# Side-chain replacements in a minibinder against an Aha1-like domain

A binder at this site must cover exposed tryptophan, methionine and proline side chains while also accommodating the charged and polar groups among them. These features are spread over helices, strands and loops of the target, an Activator of Hsp90 ATPase homologue 1/2-like C-terminal domain-containing protein. All structures and binding effects described here come from computation, not from measurement.

Target sequence: MTEGKHDLEIVRQVAAPPAKVWRAWSDPDILKLWWCPRPWTTEVRAHDLRTGGAFHTFMSGPDGGTSDNPGIFLEVVPLQRIVWTSMLVEGWRPADPWLPMTGIFLIEPEGQGTRYTARCLHRSDADRAKHEEMGFFDGWGTMIEQMEEVAKGLD

Starting binder, 87 residues: KKLSKEQKKAIKFFKKFAKLVKKKKLNKKTHKKLVKKYAGKNKELKKWAKRLFRVFNFSGDDMSENDINSMLFFVYYLMDQYLKKLQ

The starting binder engages the target through helices 3 and 4. Helix 3 lies against target K130, E133 and M134, helix 4 extends past target S67 toward W40 and D63, and both meet target W98. Each mutant is compared with the parent sequence, the best design up to that point, and its replacements are carried forward only if predicted binding improves.

## F58L

Per the model, binding after F58L moves downward relative to the parent sequence. In helix 3, binder F58 rests against target W98 and K130. Leucine keeps K130 and reaches target A126 and A129 but leaves W98, and binder S70 loses its hydrogen bond to target S67. Binder V55 and S59 gain contact with W98, apparently without offsetting these losses.

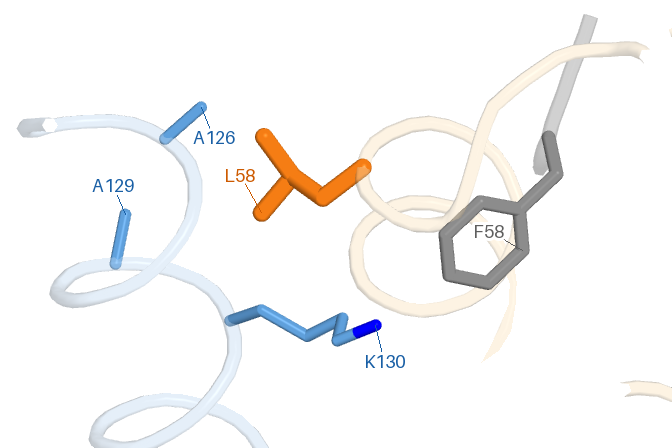
Binder F58L near target A126, A129 and K130, with the old binder laid onto the new pose, the old side chain in gray, the new one in orange and target residues in blue. In every panel, a dashed line is a polar contact in that particular model; some don't hold up in repeat predictions, and the text doesn't count them.

## M63V, M71F and Q81H

The mutant carrying M63V, M71F and Q81H is predicted to bind far worse than the parent sequence. Binder M71 in helix 4 normally lies against target W98, while M63 and Q81 only graze the target. A rigid ring may fit there less well than flexible methionine, but the mutant has no reliable pose and the cause remains open.

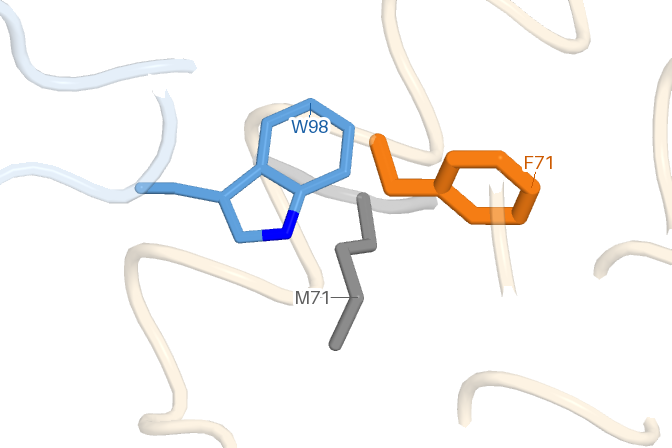
Binder M71F beside target W98.

## F74I

The expected effect of F74I is to reduce binding. Binder F74 in helix 4 spans target W98 and M134, whereas the branched isoleucine touches only M134. Binder S70 also loses contact with W98, so poorer coverage of this tryptophan is a plausible cause.

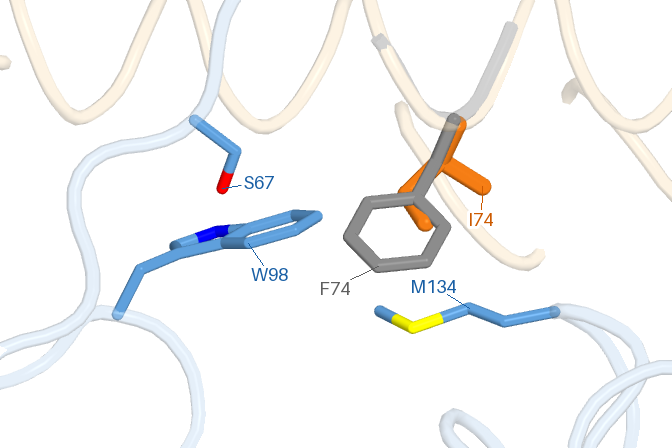
Binder F74I with target S67, W98 and M134.

## D67S, S70R and L78Y

With D67S, S70R and L78Y, all in helix 4, modelled binding falls sharply. Binder position 67 keeps its contact with target W98. Arginine at 70 hydrogen-bonds to target S67 and N69, but the backbone hydrogen bond to target T66 disappears. Tyrosine at 78 gives up leucine's nonpolar contact with target M134 and only brushes E133. Either loss could contribute.

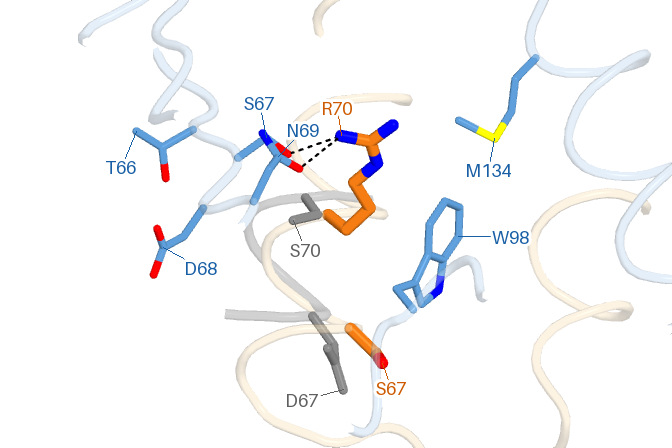
Binder S70R and D67S near target T66, S67, D68, N69, W98 and M134.

## M63F, M71W and F74Y

Assessed against the parent sequence, the M63F, M71W and F74Y mutant has weaker predicted binding. The pose shifts, and the new rings at binder positions 63 and 71 find no stable partner on the target. Tyrosine at 74 retains target M134 but not W98, which binder F58 and D67 also leave. Added aromatic bulk thus accompanies less contact with the tryptophan.

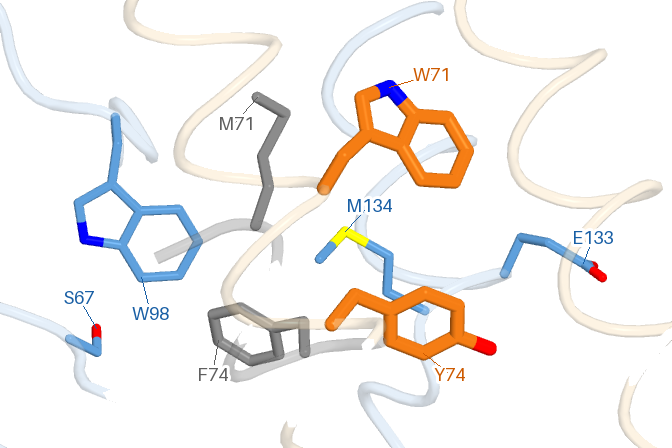
Binder F74Y and M71W near target S67, W98, E133 and M134.

## R54N, F74L and D80E

What R54N, F74L and D80E do in the prediction is reduce binding severely. Neutral asparagine cannot reproduce the salt bridge from binder R54 to target E133, and leucine removes the ring between target W98 and M134. Glutamate lengthens the acidic side chain beside target W40. No dependable pose emerges to separate these effects.

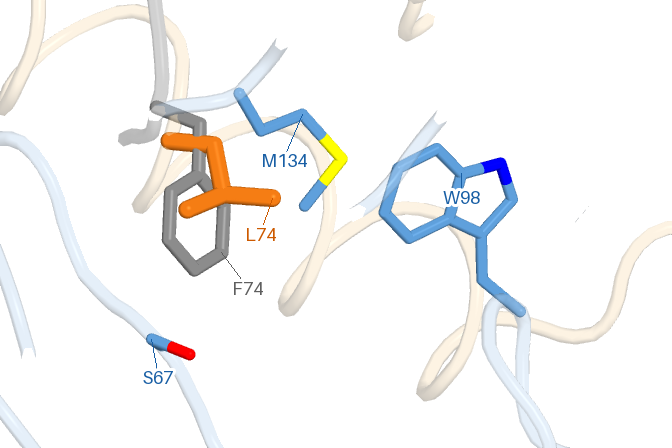
Binder F74L with target S67, W98 and M134.

## R54E

After R54E, computed binding moves downward. The replacement in helix 3 exchanges a salt bridge to target E133 for a like charge that makes no lasting contact. Binder R51 forms a salt bridge with E133 instead, but the net loss suggests that this acidic patch prefers a positive charge at position 54.

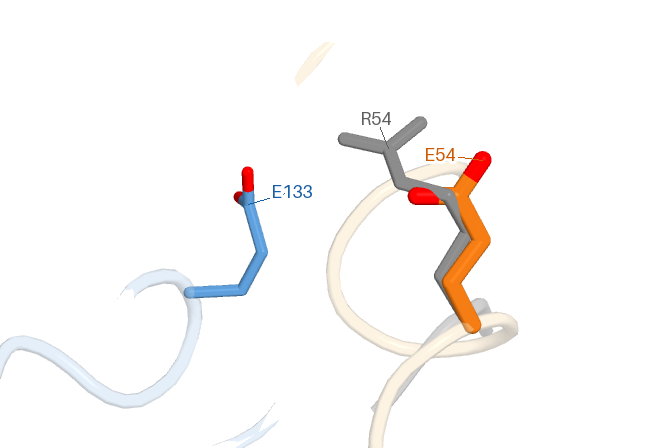
Binder R54E opposite target E133.

## V55Q

The V55Q mutant is judged far worse than the parent sequence in predicted binding. Binder V55 in helix 3 fits against target E133 and M134. A longer, polar side chain probably suits this close contact poorly, although the mutant's pose is too uncertain to confirm it.

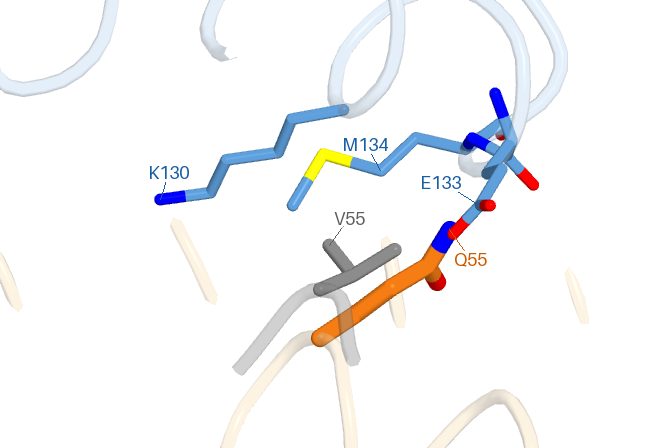
Binder V55Q near target K130, E133 and M134.

## R54K, S70P and F73Y

Together, R54K, S70P and F73Y are expected to reduce binding greatly. Lysine preserves the salt bridge to target E133. Proline, which has neither a backbone NH nor a hydroxyl, loses the hydrogen bonds from binder position 70 to target T66 and S67 and may distort helix 4. Tyrosine at 73 loses target M59, S60 and G65 as the pose shifts, so proline cannot be singled out.

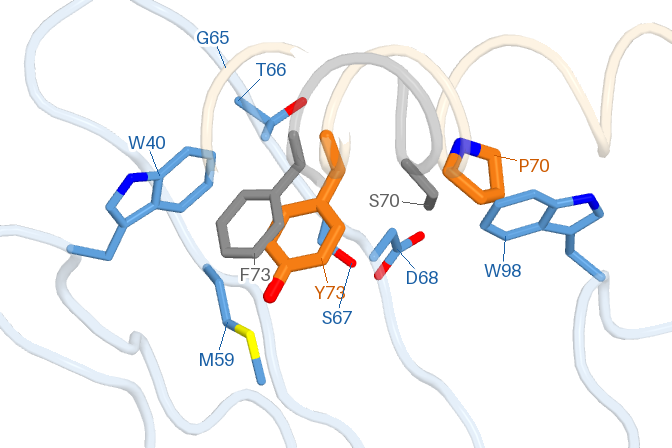
Binder F73Y and S70P among target W40, M59, G65, T66, S67, D68 and W98.

## V55I, N69S and S70P

Per the model, binding after V55I, N69S and S70P drops steeply. Isoleucine adds bulk against target E133 and M134, serine replaces a binder residue that only skims target G65 and T66, and proline again removes hydrogen-bond donors. Proline is a suspect, but this mutant yields no trustworthy pose and does not isolate it.

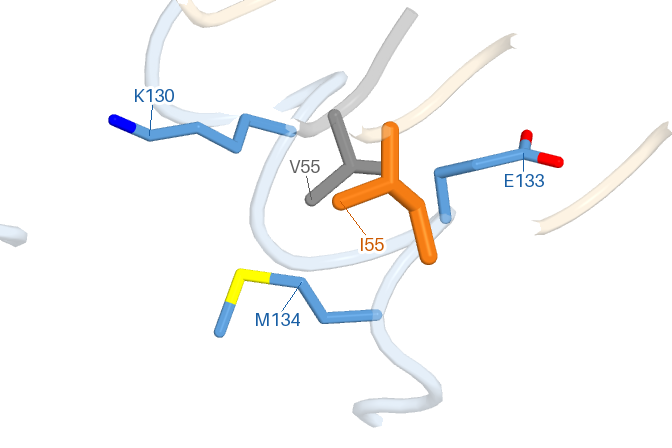
Binder V55I near target K130, E133 and M134.

## R51N

Compared with the parent sequence, the R51N mutant is predicted to bind less well. Binder R51 in helix 3 lies along target E133 and hydrogen-bonds to its backbone. The shorter asparagine keeps the contact but loses the bond, suggesting that arginine's reach, and perhaps its charge, is useful here.

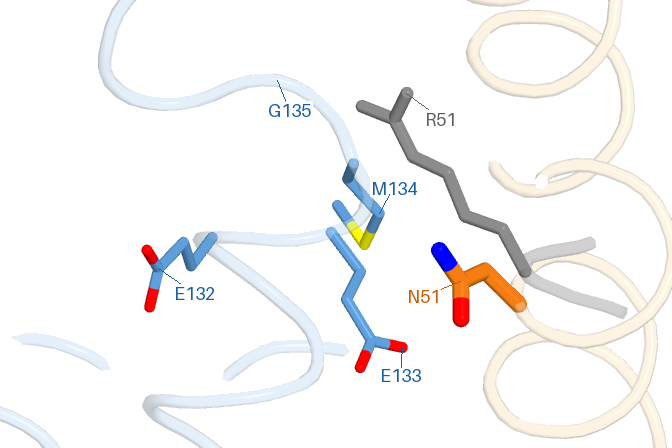
Binder R51N beside target E132, E133, M134 and G135.

## D80R

The modelled effect of D80R is to boost binding. In helix 4, binder D80 touches only target W40. Arginine keeps that contact, extends to target P62 and forms a salt bridge with target D63, so both its length and its reversed charge appear to suit these loops. This mutant becomes the parent sequence.

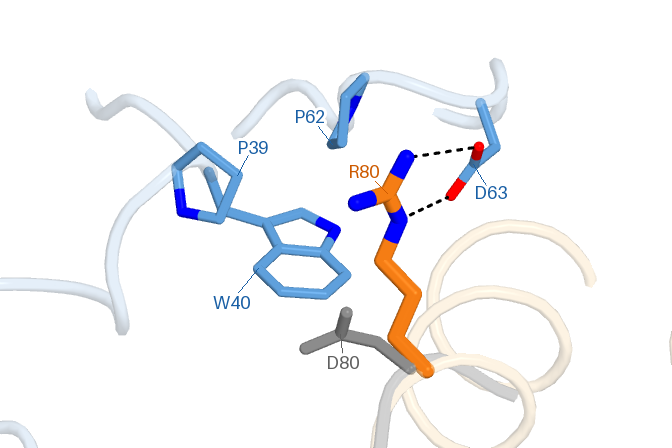
Binder D80R with target P39, W40, P62 and D63.

## F73R, F74A and M79R

With F73R, F74A and M79R, all in helix 4, computed binding moves upward. Arginine at 73 retains phenylalanine's contacts with target W40 and M59 and adds a hydrogen bond to target S67. Alanine at 74 still touches target W98 and M134, and arginine at 79 turns a marginal contact with target D63 into a salt bridge.

The pose shifts: binder V55 gains target W98, F56 and F58 leave it, and F58 reaches target A126 and A129. Binder S70 loses its backbone bond to target T66. The small alanine may permit this reseating, but its share of the gain is unknown. All three replacements enter the parent sequence.

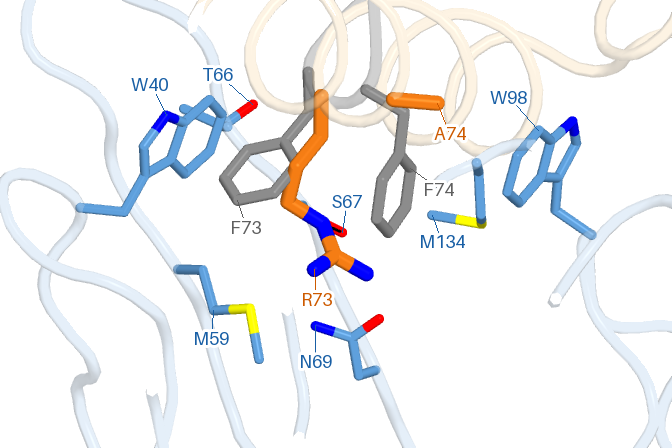
Binder F73R and F74A among target W40, M59, T66, S67, N69, W98 and M134.

## K84T

The K84T mutant is rated far below the parent sequence in predicted binding. In the parent's pose, binder K84 near the end of helix 4 forms a salt bridge with target D138. Short, neutral threonine makes no persistent contact, and helix 3 loses its contacts with target A126 and A129. The salt bridge may therefore help hold the whole binder in position.

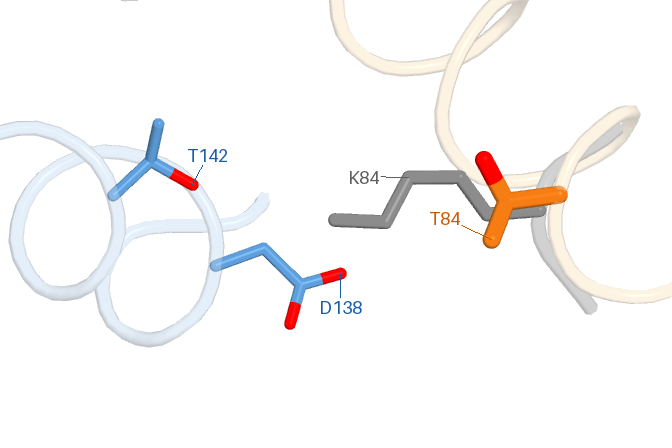
Binder K84T near target D138 and T142.

## L45F, F58L and S64N

What L45F, F58L and S64N do is boost expected binding, and all three join the parent sequence. Binder positions 45, in helix 3, and 64, in a loop, have no consistent target contact before or after. Leucine at 58 touches target A126, A129 and K130 just as phenylalanine does, so the contacts do not explain the gain. Unlike in the earlier F58L mutant, however, position 58 has no contact with target W98 to lose.

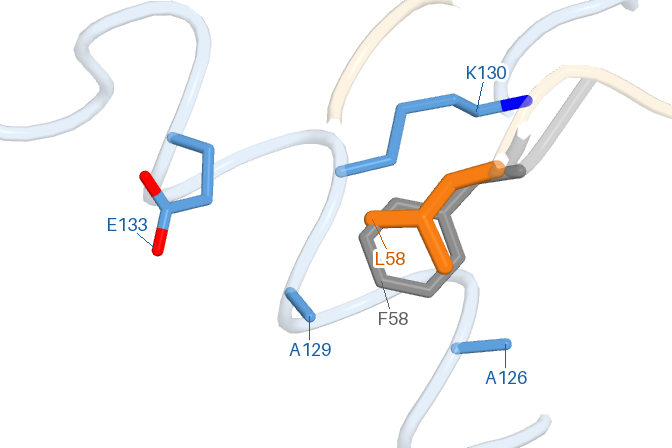
Binder F58L with target A126, A129, K130 and E133.

## M71L, R73F and R80E

After M71L, R73F and R80E, modelled binding falls steeply. Leucine still meets target W98, while phenylalanine at 73 loses the hydrogen bond to target S67. In the parent's pose, binder R80 contacts target P37, hydrogen-bonds to the backbone of R38 and pairs with D138. Glutamate loses these interactions, and the salt bridge from binder K84 to target D138 also breaks. Charge reversal is a likely contributor, though it is not tested alone here.

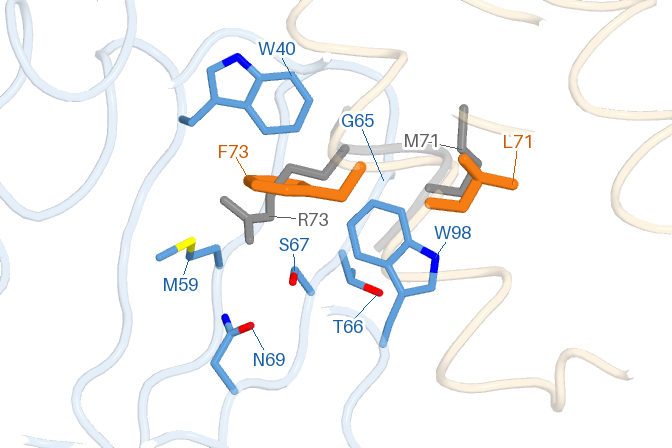
Binder R73F and M71L among target W40, M59, G65, T66, S67, N69 and W98.

## L58Y, M63I and Y77F

The mutant with L58Y, M63I and Y77F is predicted to bind worse than the parent sequence. Phenylalanine at 77 preserves contact with target P37 and W40, and isoleucine at 63 loses only a faint contact with target W98. Tyrosine at 58 leaves target A126, A129 and K130, while binder R51 loses its salt bridge to target E133 and binder V55 and S59 lose their interactions with W98. A loosening of helix 3 may account for the decline.

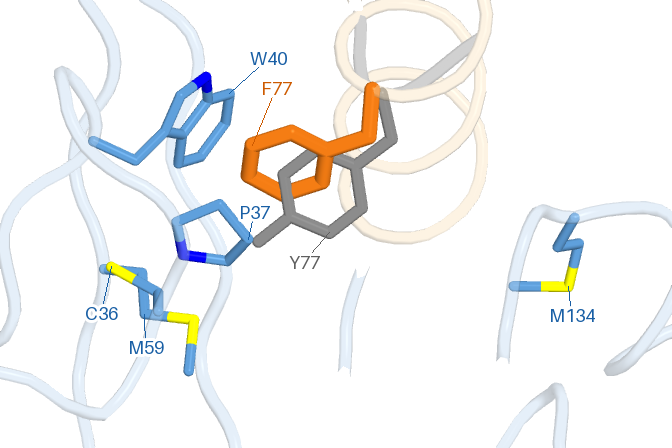
Binder Y77F near target C36, P37, W40, M59 and M134.

## The resulting design

The best design overall carries L45F, F58L, S64N, F73R, F74A, M79R and D80R. It is predicted to bind far better than the starting binder, with a confidently modelled interface.

Final binder sequence: KKLSKEQKKAIKFFKKFAKLVKKKKLNKKTHKKLVKKYAGKNKEFKKWAKRLFRVFNLSGDDMNENDINSMLRAVYYLRRQYLKKLQ

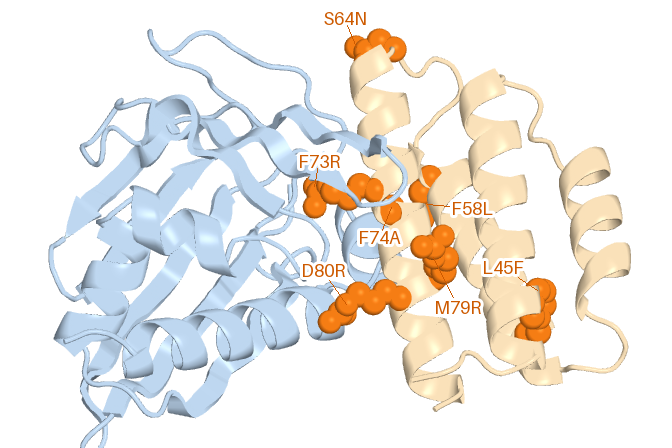
The whole final complex, with the target in pale blue, the binder in pale orange and the side chains that differ from the start as orange spheres.

## What this target wants from a binder

The predictions favor long, positively charged side chains opposite the target's acidic residues. Binder R51 and R54 engage target E133, R79 engages target D63, and R80 and K84 engage target D138. Single replacements support this preference at positions 51, 54, 80 and 84, whereas the evidence for 79 comes from a combined mutant.

Between these charges, the predictions favor close nonpolar contact with target W98 and M134, supplied by binder V55, M71, A74 and L78, with S59 hydrogen-bonding to the tryptophan. Binder L58 covers the target helix at A126, A129 and K130. Binder Y76 and Y77 place aromatic rings against target W40 and nearby prolines, and R73 combines contact with target W40 and M59 with a hydrogen bond to target S67. The preferred size at positions 58 and 74 appears to depend on the pose and the accompanying replacements.

The predictions disfavor acidic residues at binder positions 54 and 80, short neutral residues at 51 and 84, and glutamine at 55. Proline at 70, aromatic rings at 71 and tyrosine at 58 or 78 also merit caution, although each appears only in combination with other replacements.